Target, a NUDIX domain-containing protein from Spirulina: MAKKSKIRVIALALIHRGDDLFLSLGRDPETGREFCRALGGGVEFGETSADALRREFQEELQAELANVAYLGCIESLFTYNNIPHHEIIQLYRADFVDQKFYDLDVITFHEGDGCAKAERTKEARWIPLGELQTNPDRLVPAACWQYLDELAL

Starting binder: SDDDDLNTPDARRVMRSAAAKGMKLQNVIRDPDLVTFIFYKEYRDPESGKRVAEQLIVRLPRR

Backbone model:
């Protein structure tokens, strides 16, 4: 029957290494727009957004988080691949417990059924703040810029 | 036993495939309905000089 639009609650973590931010990279296949975004994921029924954040990092990266602190809420309305999205973002600062994540430059993620066909690939990088400042529209949602002062950036 | 999750035909195939790609088994997560295999390798990209981690996640039904 008719597909309904959903409002999603998302938990995201701003993690920094000096002046670098740890961000996932994306590209809108419809417009070709490149963007980057803090990592995290959807809040499930029955968990707090902080617990969702920890769960998502454990599931996706095998990464434990320390110093998790709430920064604020962002209402994010955008279009991706011609599909409108509506997100309520619970934004956090955090650190990685394991130093290995600060020593890596790039992490690529492959998810599939063990067959090369239909594999999904994601990428996360440490991105210098100066690079973001040359094209600030890359960092999404734009309201994240407001919170960078709390990271002492 | 939970060690049997590592010895199913599908698990053996997945482990051989990952090994052929030079990846090591990093973790096995056992849920009631699924076993999740996490493979990992780390290398330096010769083109950029960057340190890269590559992760492969495969989820198989538990027997």
């Amino acid at each position: 029957m008719a597909k309904k639009s959903k409002i999603r609650v998302i938990a995201l973590a701003l993690i920094h290494r000096g002046d670098d931010l740890f961000l996932s990279l994306g590209r809108d296949p419809e417009t070709g727009r490149e963007f980057c975004r803090a990592l995290g994921g959807g809040v499930e029924f029955g968990e707090t957004s902080a617990d969702a954040l920890r769960r998502e990092f454990q599931e996706e990266l095998q990464a434990e988080l320390a110093n998790v602190a709430y920064l604020g809420c962002i209402e994010s309305l955008f279009t991706y691949n011609n599909i409108p999205h509506h997100e309520i973002i619970q934004l956090y600062r955090a650190d990685f417990v394991d130093q290995k994540f600060y020593d890596l430059d790039v992490i690529t993620f492959h998810e599939g059924d063990g067959c090369a066909k239909a594999e999904r690939t994601k990428e996360a990088r440490w991105i210098p703040l100066g690079e973001l400042q040359t094209n600030p529209d890359r960092l999404v949602p734009a309201a994240c810029w407001q919170y960078l002062d709390e990271l002492a950036l | 036993s939970d060690d049997d999750d590592l010895n199913t035909p599908d698990a053996r195939r997945v482990m051989r495939s990952a090994a052929a790609k030079g990846m090591k088994l990093q973790n096995v997560i056992r849920d009631p309905d699924l076993v999740t295999f996490i493979f990992y390798k780390e290398y330096r990209d010769p083109e950029s000089g960057k340190r890269v981690a590559e992760q492969l996640i495969v989820r198989l039904p538990r027997r």

The site runs along the target's strand from Val106 to Gly112, the loop residues Leu104 and Asp105 before it, and a helix end around Glu60. The binder's third strand pairs with that strand through backbone hydrogen bonds. All structures and binding effects here are computed, and none is measured. Each candidate carries replacements in the binder and is compared with the current lead, initially the starting sequence.

Problem: How does isoleucine in place of Val14 look for binding?

Solution: Unremarkable, with predicted binding unchanged. Neither residue makes lasting contact with the target from this spot in the binder's second helix, so the extra carbon has little to act on. The current lead stays.

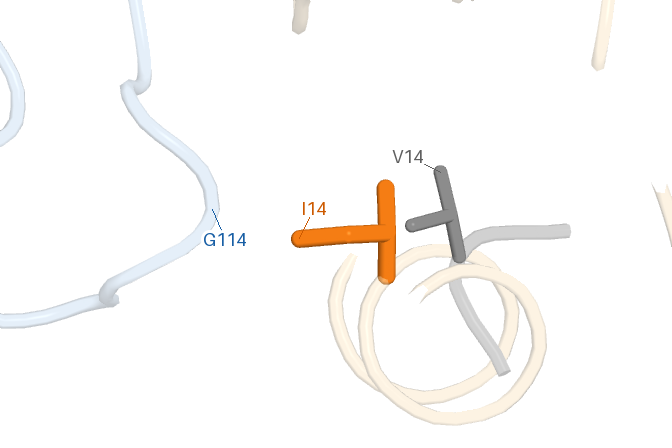
Isoleucine in place of Val14 with target Gly114, showing the old side chain in gray, the new one in orange and the target in blue. The close-ups each come from a single predicted structure, whose polar contacts are dashed; the description keeps to bonds found in a majority of the models.

Problem: Is tryptophan in place of Arg51 something I'd regret ordering?

Solution: Probably; predicted binding gets far worse. Arg51 hydrogen-bonds to target Asp105 and Val106 through its backbone. With tryptophan, no reliable bound arrangement emerges. The bulky double ring may be hard to accommodate at this end of the strand pairing.

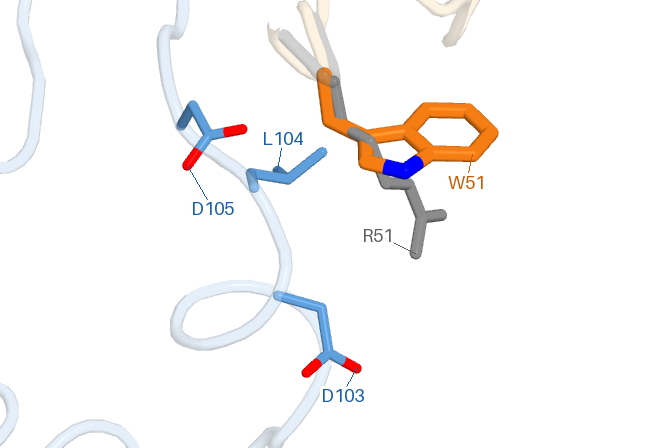
Tryptophan in place of Arg51, with target Asp103, Leu104 and Asp105.

Problem: Tell me plainly whether phenylalanine in place of Ala53 helps or harms binding.

Solution: It harms predicted binding. Ala53 rests its methyl group against target Leu104 and Ile107 while its backbone bonds to target Val106 and Thr108. The candidate cannot be placed with confidence, suggesting that a ring is too large here despite the hydrophobic surroundings.

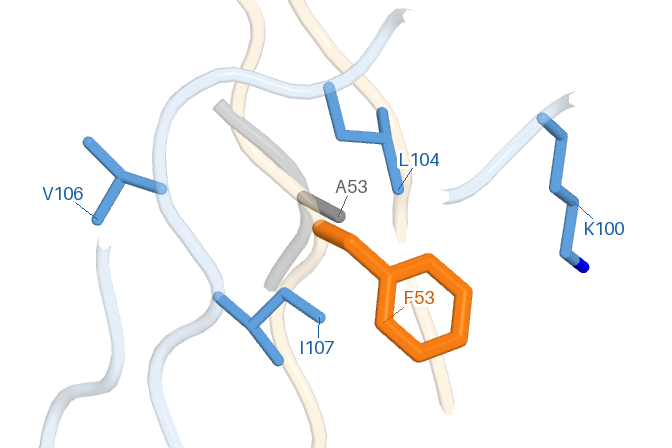
Phenylalanine in place of Ala53, with target Lys100, Leu104, Val106 and Ile107.

Problem: I'm deciding whether to order serine in place of Asn27. Does it bind better or worse than the current lead?

Solution: Neither; the prediction is about the same. Asn27, on the binder's first strand, only grazes target Gln62, and serine has no persistent contact, so little is lost. Asparagine stays.

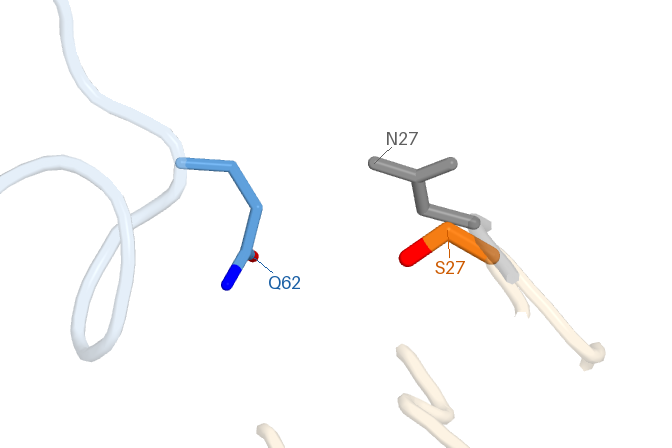
Serine in place of Asn27, with target Gln62.

Problem: Do leucine in place of Ile38, glutamate in place of Gln55 and alanine in place of Val58 together compromise recognition of the target?

Solution: Yes, predicted recognition is severely compromised, and the candidate's position is uncertain. In the current lead, Ile38 lies against target Gln62, Gln55 hydrogen-bonds to the backbone of target Glu60, and Val58 skims the target around Asp113. A negative charge near target Glu60 could be unfavorable, but the replacements cannot be judged separately.

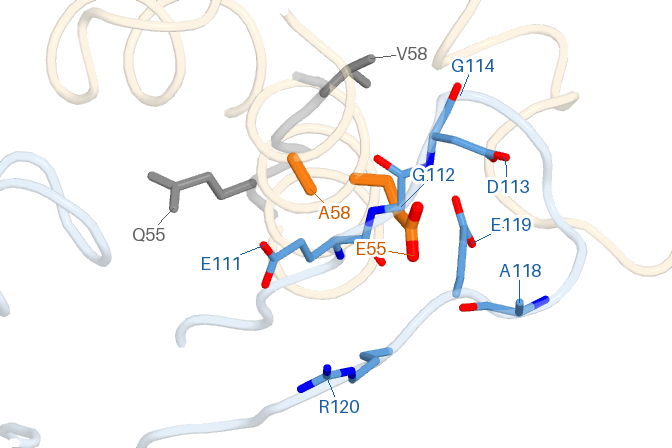
Glutamate in place of Gln55 and alanine in place of Val58, overlaid on the earlier pose, with target Glu111 to Gly114 and Ala118 to Arg120.

Problem: How does glutamine in place of Arg51 look for binding?

Solution: Unremarkable; computed binding holds level. Glutamine preserves the backbone bonds to target Asp105 and Val106 and leans on target Leu104. Arginine's charge appears dispensable, though the current lead is retained.

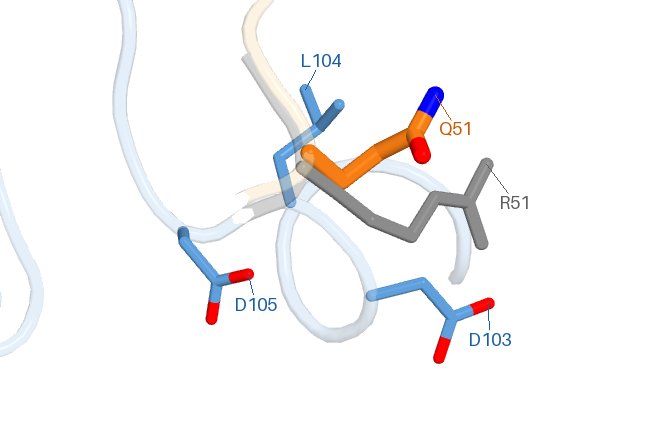
Glutamine in place of Arg51, with target Asp103, Leu104 and Asp105.

Problem: Would I regret ordering glycine in place of Glu54?

Solution: Probably; binding is predicted to get worse. Glu54 touches and hydrogen-bonds to target His110, whereas the glycine candidate has no dependable docking position. Glycine removes the side chain and makes the backbone more flexible, which may loosen the middle of the pairing strand.

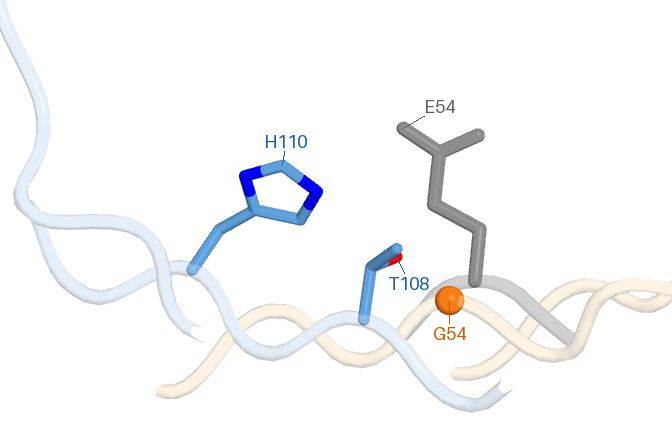
Glycine in place of Glu54, with target Thr108 and His110.

Problem: Plainly, does methionine in place of Val52 help or harm binding?

Solution: It helps, according to the prediction. Both side chains sit against target Val106, so no new partner explains the gain. The longer, flexible methionine may fit that hydrophobic neighbor more closely. This candidate becomes the current lead.

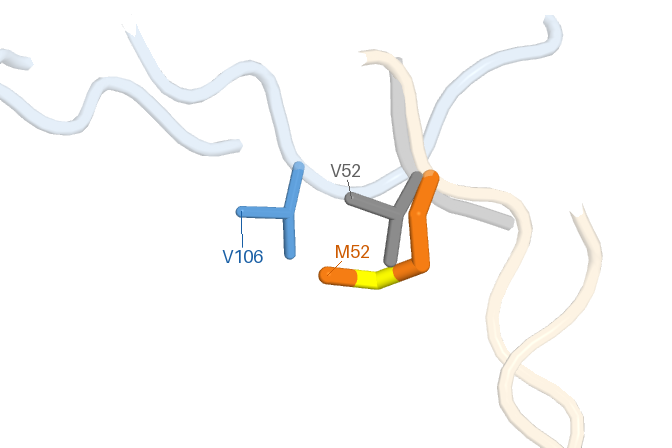
Methionine in place of Val52, with target Val106.

Problem: I'm considering leucine in place of Gln55. Does it bind better or worse than the current lead?

Solution: Better; predicted binding improves. Leucine gives up glutamine's hydrogen bond to the backbone of target Glu60 and nestles against target Leu61 and Phe109, keeping the backbone bonds to target Thr108 and His110. Covering that hydrophobic patch seems worth more than the polar bond. Binder Gln26 and Ile29 also gain contact with target Gln62 and Glu59, respectively, while binder Arg51 lets go of target Asp103. Leucine joins Met52 in the current lead.

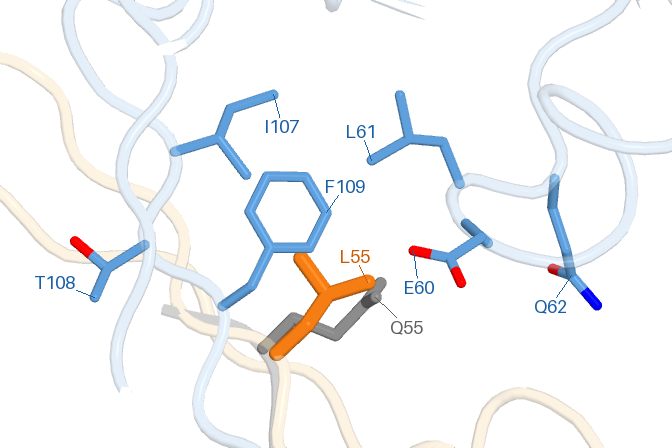
Leucine in place of Gln55, with target Glu60, Leu61, Ile107 and Phe109.

Problem: Do aspartate in place of Lys21, lysine in place of Glu54 and histidine in place of Arg59 together compromise recognition?

Solution: No, predicted recognition improves greatly. Position 21, in the binder's second helix, has no stable target contact either way. Lys54 lies against target His110, which Glu54 only brushes in the current lead. His59 trades arginine's salt bridge with target Glu111 for a hydrogen bond and close contact, and adds backbone bonding to target Gly112. Binder Leu55 and Ile57 also settle against target Glu60. Firmer strand pairing may explain the gain, but no single replacement can be credited. All three enter the current lead.

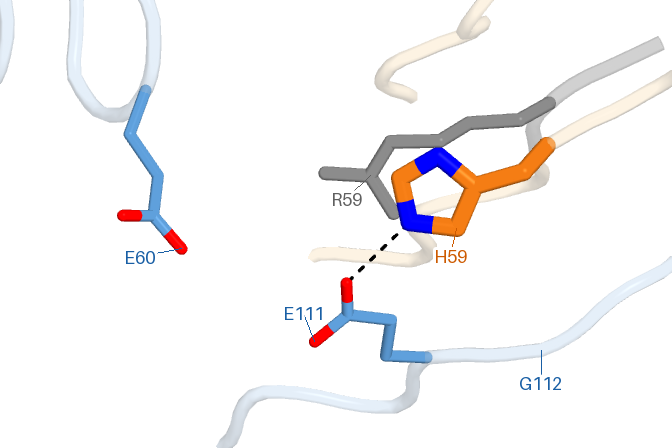
Histidine in place of Arg59, with target Glu60, Glu111 and Gly112.

Problem: How does serine in place of Leu55 look for binding?

Solution: Poor; modelled binding deteriorates. Serine hydrogen-bonds to the backbone of target Glu60, as glutamine does, but loses leucine's hold on target Leu61 and Phe109. Binder Gln26 and Asn27 also lose hydrogen bonds around the target's helix end. Again, a hydrophobic side chain seems to suit this spot better than a polar one.

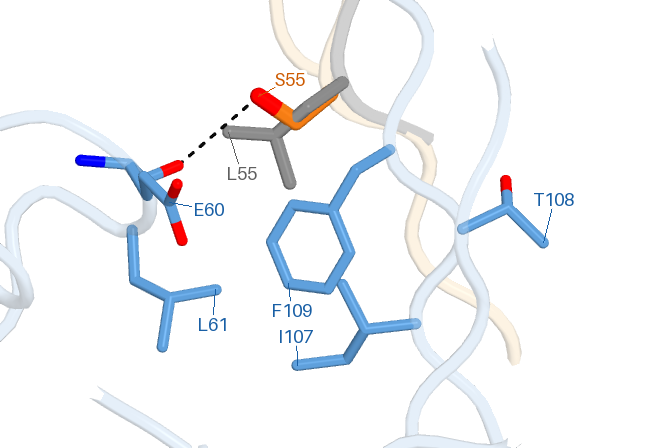
Serine in place of Leu55, with target Glu60, Leu61, Ile107 and Phe109.

Problem: Is tyrosine in place of Ala53 an order I'd regret?

Solution: Probably; expected binding gets worse. Tyrosine keeps alanine's contacts with target Leu104 and Ile107 and its backbone bonds, but its neighbors shift. Despite some new contacts, binder Glu42 leaves target Leu104, and binder Leu55 leaves target Glu60 and Leu61. The ring probably makes room at their expense.

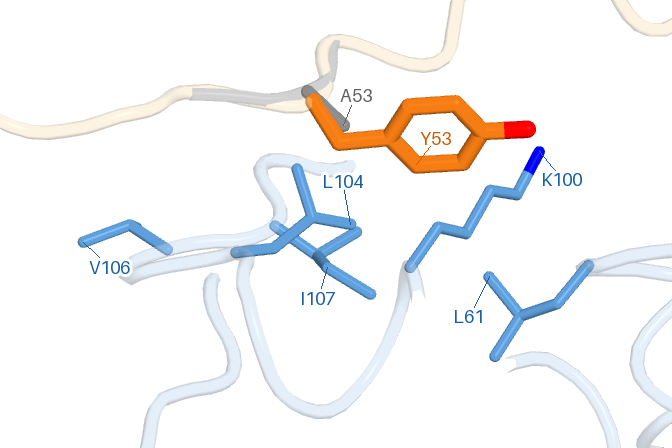
Tyrosine in place of Ala53, with target Leu61, Lys100, Leu104 and Ile107.

Problem: Tell me plainly whether leucine in place of Arg51 helps or harms binding.

Solution: Neither, really, in the prediction. Leucine retains the backbone bonds and the contact with target Leu104, and also touches target Asp103, while binder Leu55 and Ile57 slip off target Glu60. The position apparently accepts a nonpolar side chain too, without benefit, so arginine stays.

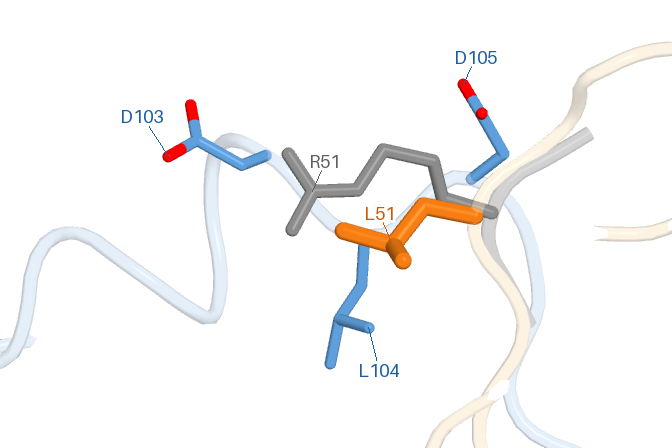
Leucine in place of Arg51, with target Asp103, Leu104 and Asp105.

Problem: I'm weighing an order for asparagine in place of Arg51. Does it bind better or worse than the current lead?

Solution: Neither; computed binding is about the same. Asparagine exchanges contact with target Leu104 for a hydrogen bond to the backbone of target Asp103. The bonds to target Asp105 and Val106 persist, suggesting that this position works mainly through its backbone. The current lead stands.

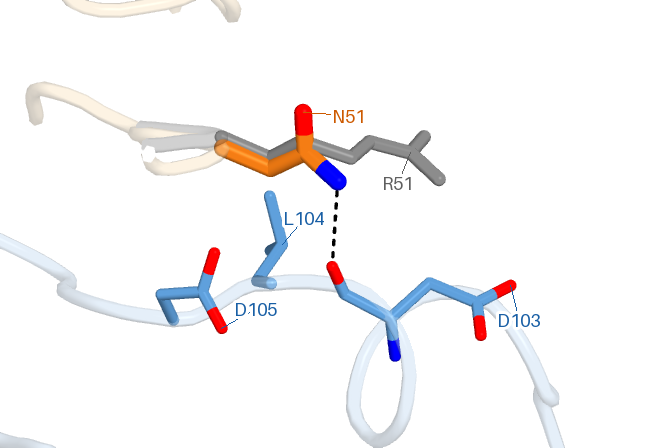
Asparagine in place of Arg51, with target Asp103, Leu104 and Asp105.

Problem: Do tyrosine in place of Gln26, aspartate in place of Arg51 and arginine in place of Met52 together compromise recognition?

Solution: Yes, predicted recognition suffers badly, with no trustworthy model of the complex. The candidate alters Gln26, which bonds to target Glu60 and Gln62, puts a negative charge near target Asp103 and Asp105, and replaces the hydrophobic partner of target Val106 with a charged one. Any of these could contribute.

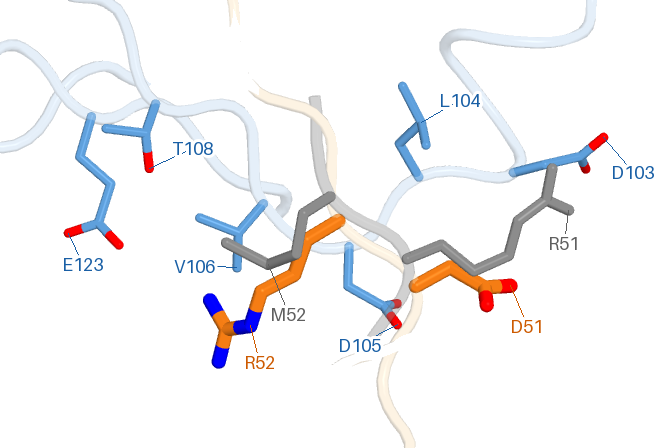
Aspartate in place of Arg51 and arginine in place of Met52, with target Asp103 to Val106, Thr108 and Glu123.

Problem: How does tyrosine in place of Lys54 look for binding?

Solution: Very poor; predicted binding deteriorates sharply. Tyrosine still meets target His110 and also reaches target Thr108, while binder Val58 loses touch with target Asp113. These modest changes do not account for so large a drop.

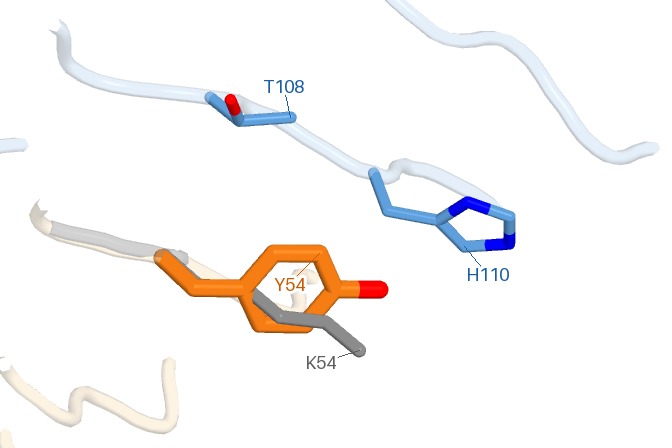
Tyrosine in place of Lys54, with target Thr108 and His110.

Problem: Would I regret ordering asparagine in place of Ile38, valine in place of Glu42 and asparagine in place of Arg51 together?

Solution: Probably; predicted binding gets far worse. On the binder's second strand, Asn38 meets target Gln62, where Ile38 only skims target Glu59 and Glu60, and Val42 nearly loses Glu42's contact with target Leu104. Binder Gln26 and Asn27 lose hydrogen bonds around the target's helix end. Asn51 makes the same bonds as when it is tolerated alone, so suspicion falls on the other two replacements or on the combination.

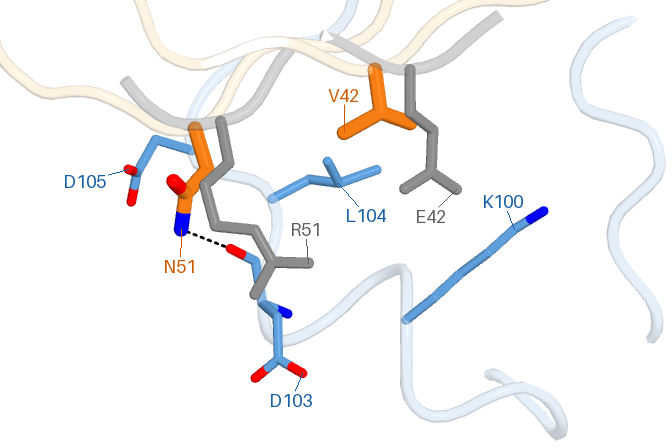
Asparagine in place of Arg51 and valine in place of Glu42, with target Lys100, Asp103, Leu104 and Asp105.

Problem: In plain terms, does histidine in place of Ala53 help or harm binding?

Solution: It harms predicted binding greatly. The binder shifts, and the backbone at position 53 pairs with target Asp105 and Val106 instead of Val106 and Thr108. Histidine hydrogen-bonds to target Asp105 and keeps target Leu104, but loses target Ile107, and binder Gln26 detaches from target Glu60 and Gln62. As with phenylalanine and tyrosine, a ring seems not to fit alanine's space.

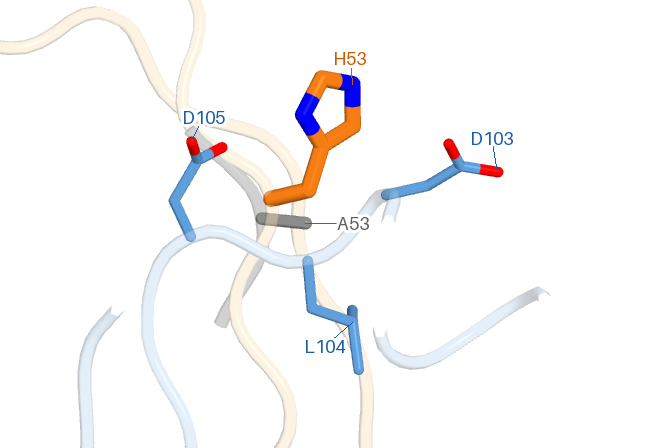
Histidine in place of Ala53, with the old binder overlaid on the new pose beside target Asp103, Leu104 and Asp105.

Problem: I'm considering valine in place of Ile38, lysine in place of Arg51 and isoleucine in place of Leu56 together. Is binding better or worse than with the current lead?

Solution: Worse; predicted binding drops. Val38 touches target Gln62, Lys51 keeps its backbone bonds but loses target Leu104, and Ile56 only grazes target His110, which leucine rests against. Binder Gln26 again loses target Glu60 and Gln62. Even these conservative replacements appear to disturb the fit, though their individual effects are unknown.

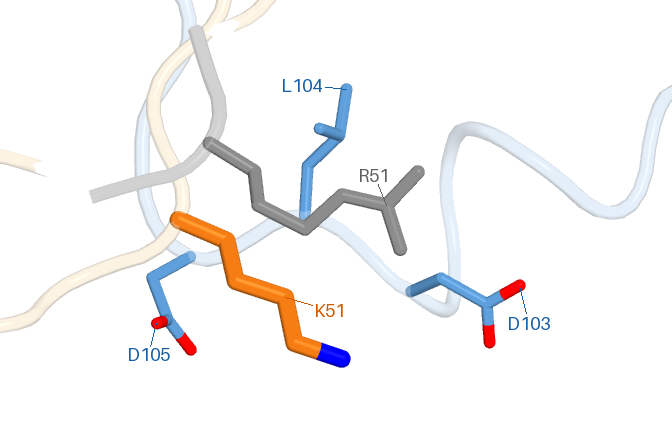
Lysine in place of Arg51, with target Asp103, Leu104 and Asp105.

The best design overall carries Asp21, Met52, Lys54, Leu55 and His59. It is predicted to bind far better than the starting binder, with a confidently modelled interface.

Final binder: SDDDDLNTPDARRVMRSAAADGMKLQNVIRDPDLVTFIFYKEYRDPESGKRMAKLLIVHLPRR

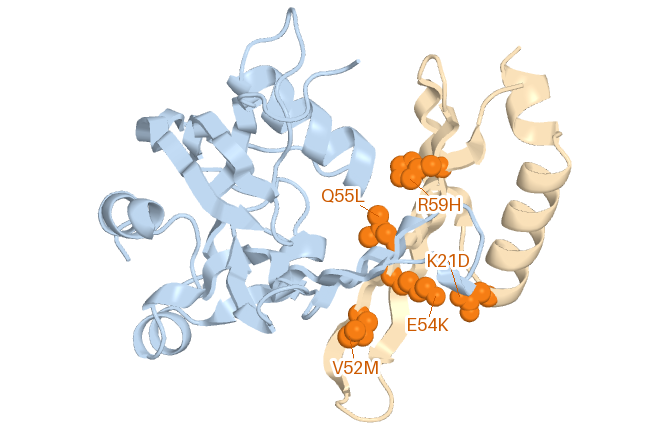
The whole final complex, with the target in pale blue, the binder in pale orange and side chains that differ from the start as orange spheres.

The predictions favor a binder whose positions 51, 53, 55, 57 and 59 pair backbone to backbone with the target from Asp105 to Gly112. Along that strand they favor methionine at 52 against target Val106, a small alanine at 53 beside target Leu104 and Ile107, and hydrophobic leucine at 55 against target Leu61 and Phe109. Lys54 by target His110 and His59 by target Glu111 are favored as a set with Asp21. Binder Leu56 and Ile57 add packing, while binder Gln26 and Asn27 bond around the target's helix end, contacts that several poorer candidates lose.

Position 51 accepts arginine, glutamine, leucine or asparagine. The predictions argue against tryptophan there, rings at 53, glycine or tyrosine at 54, and polar side chains at 55.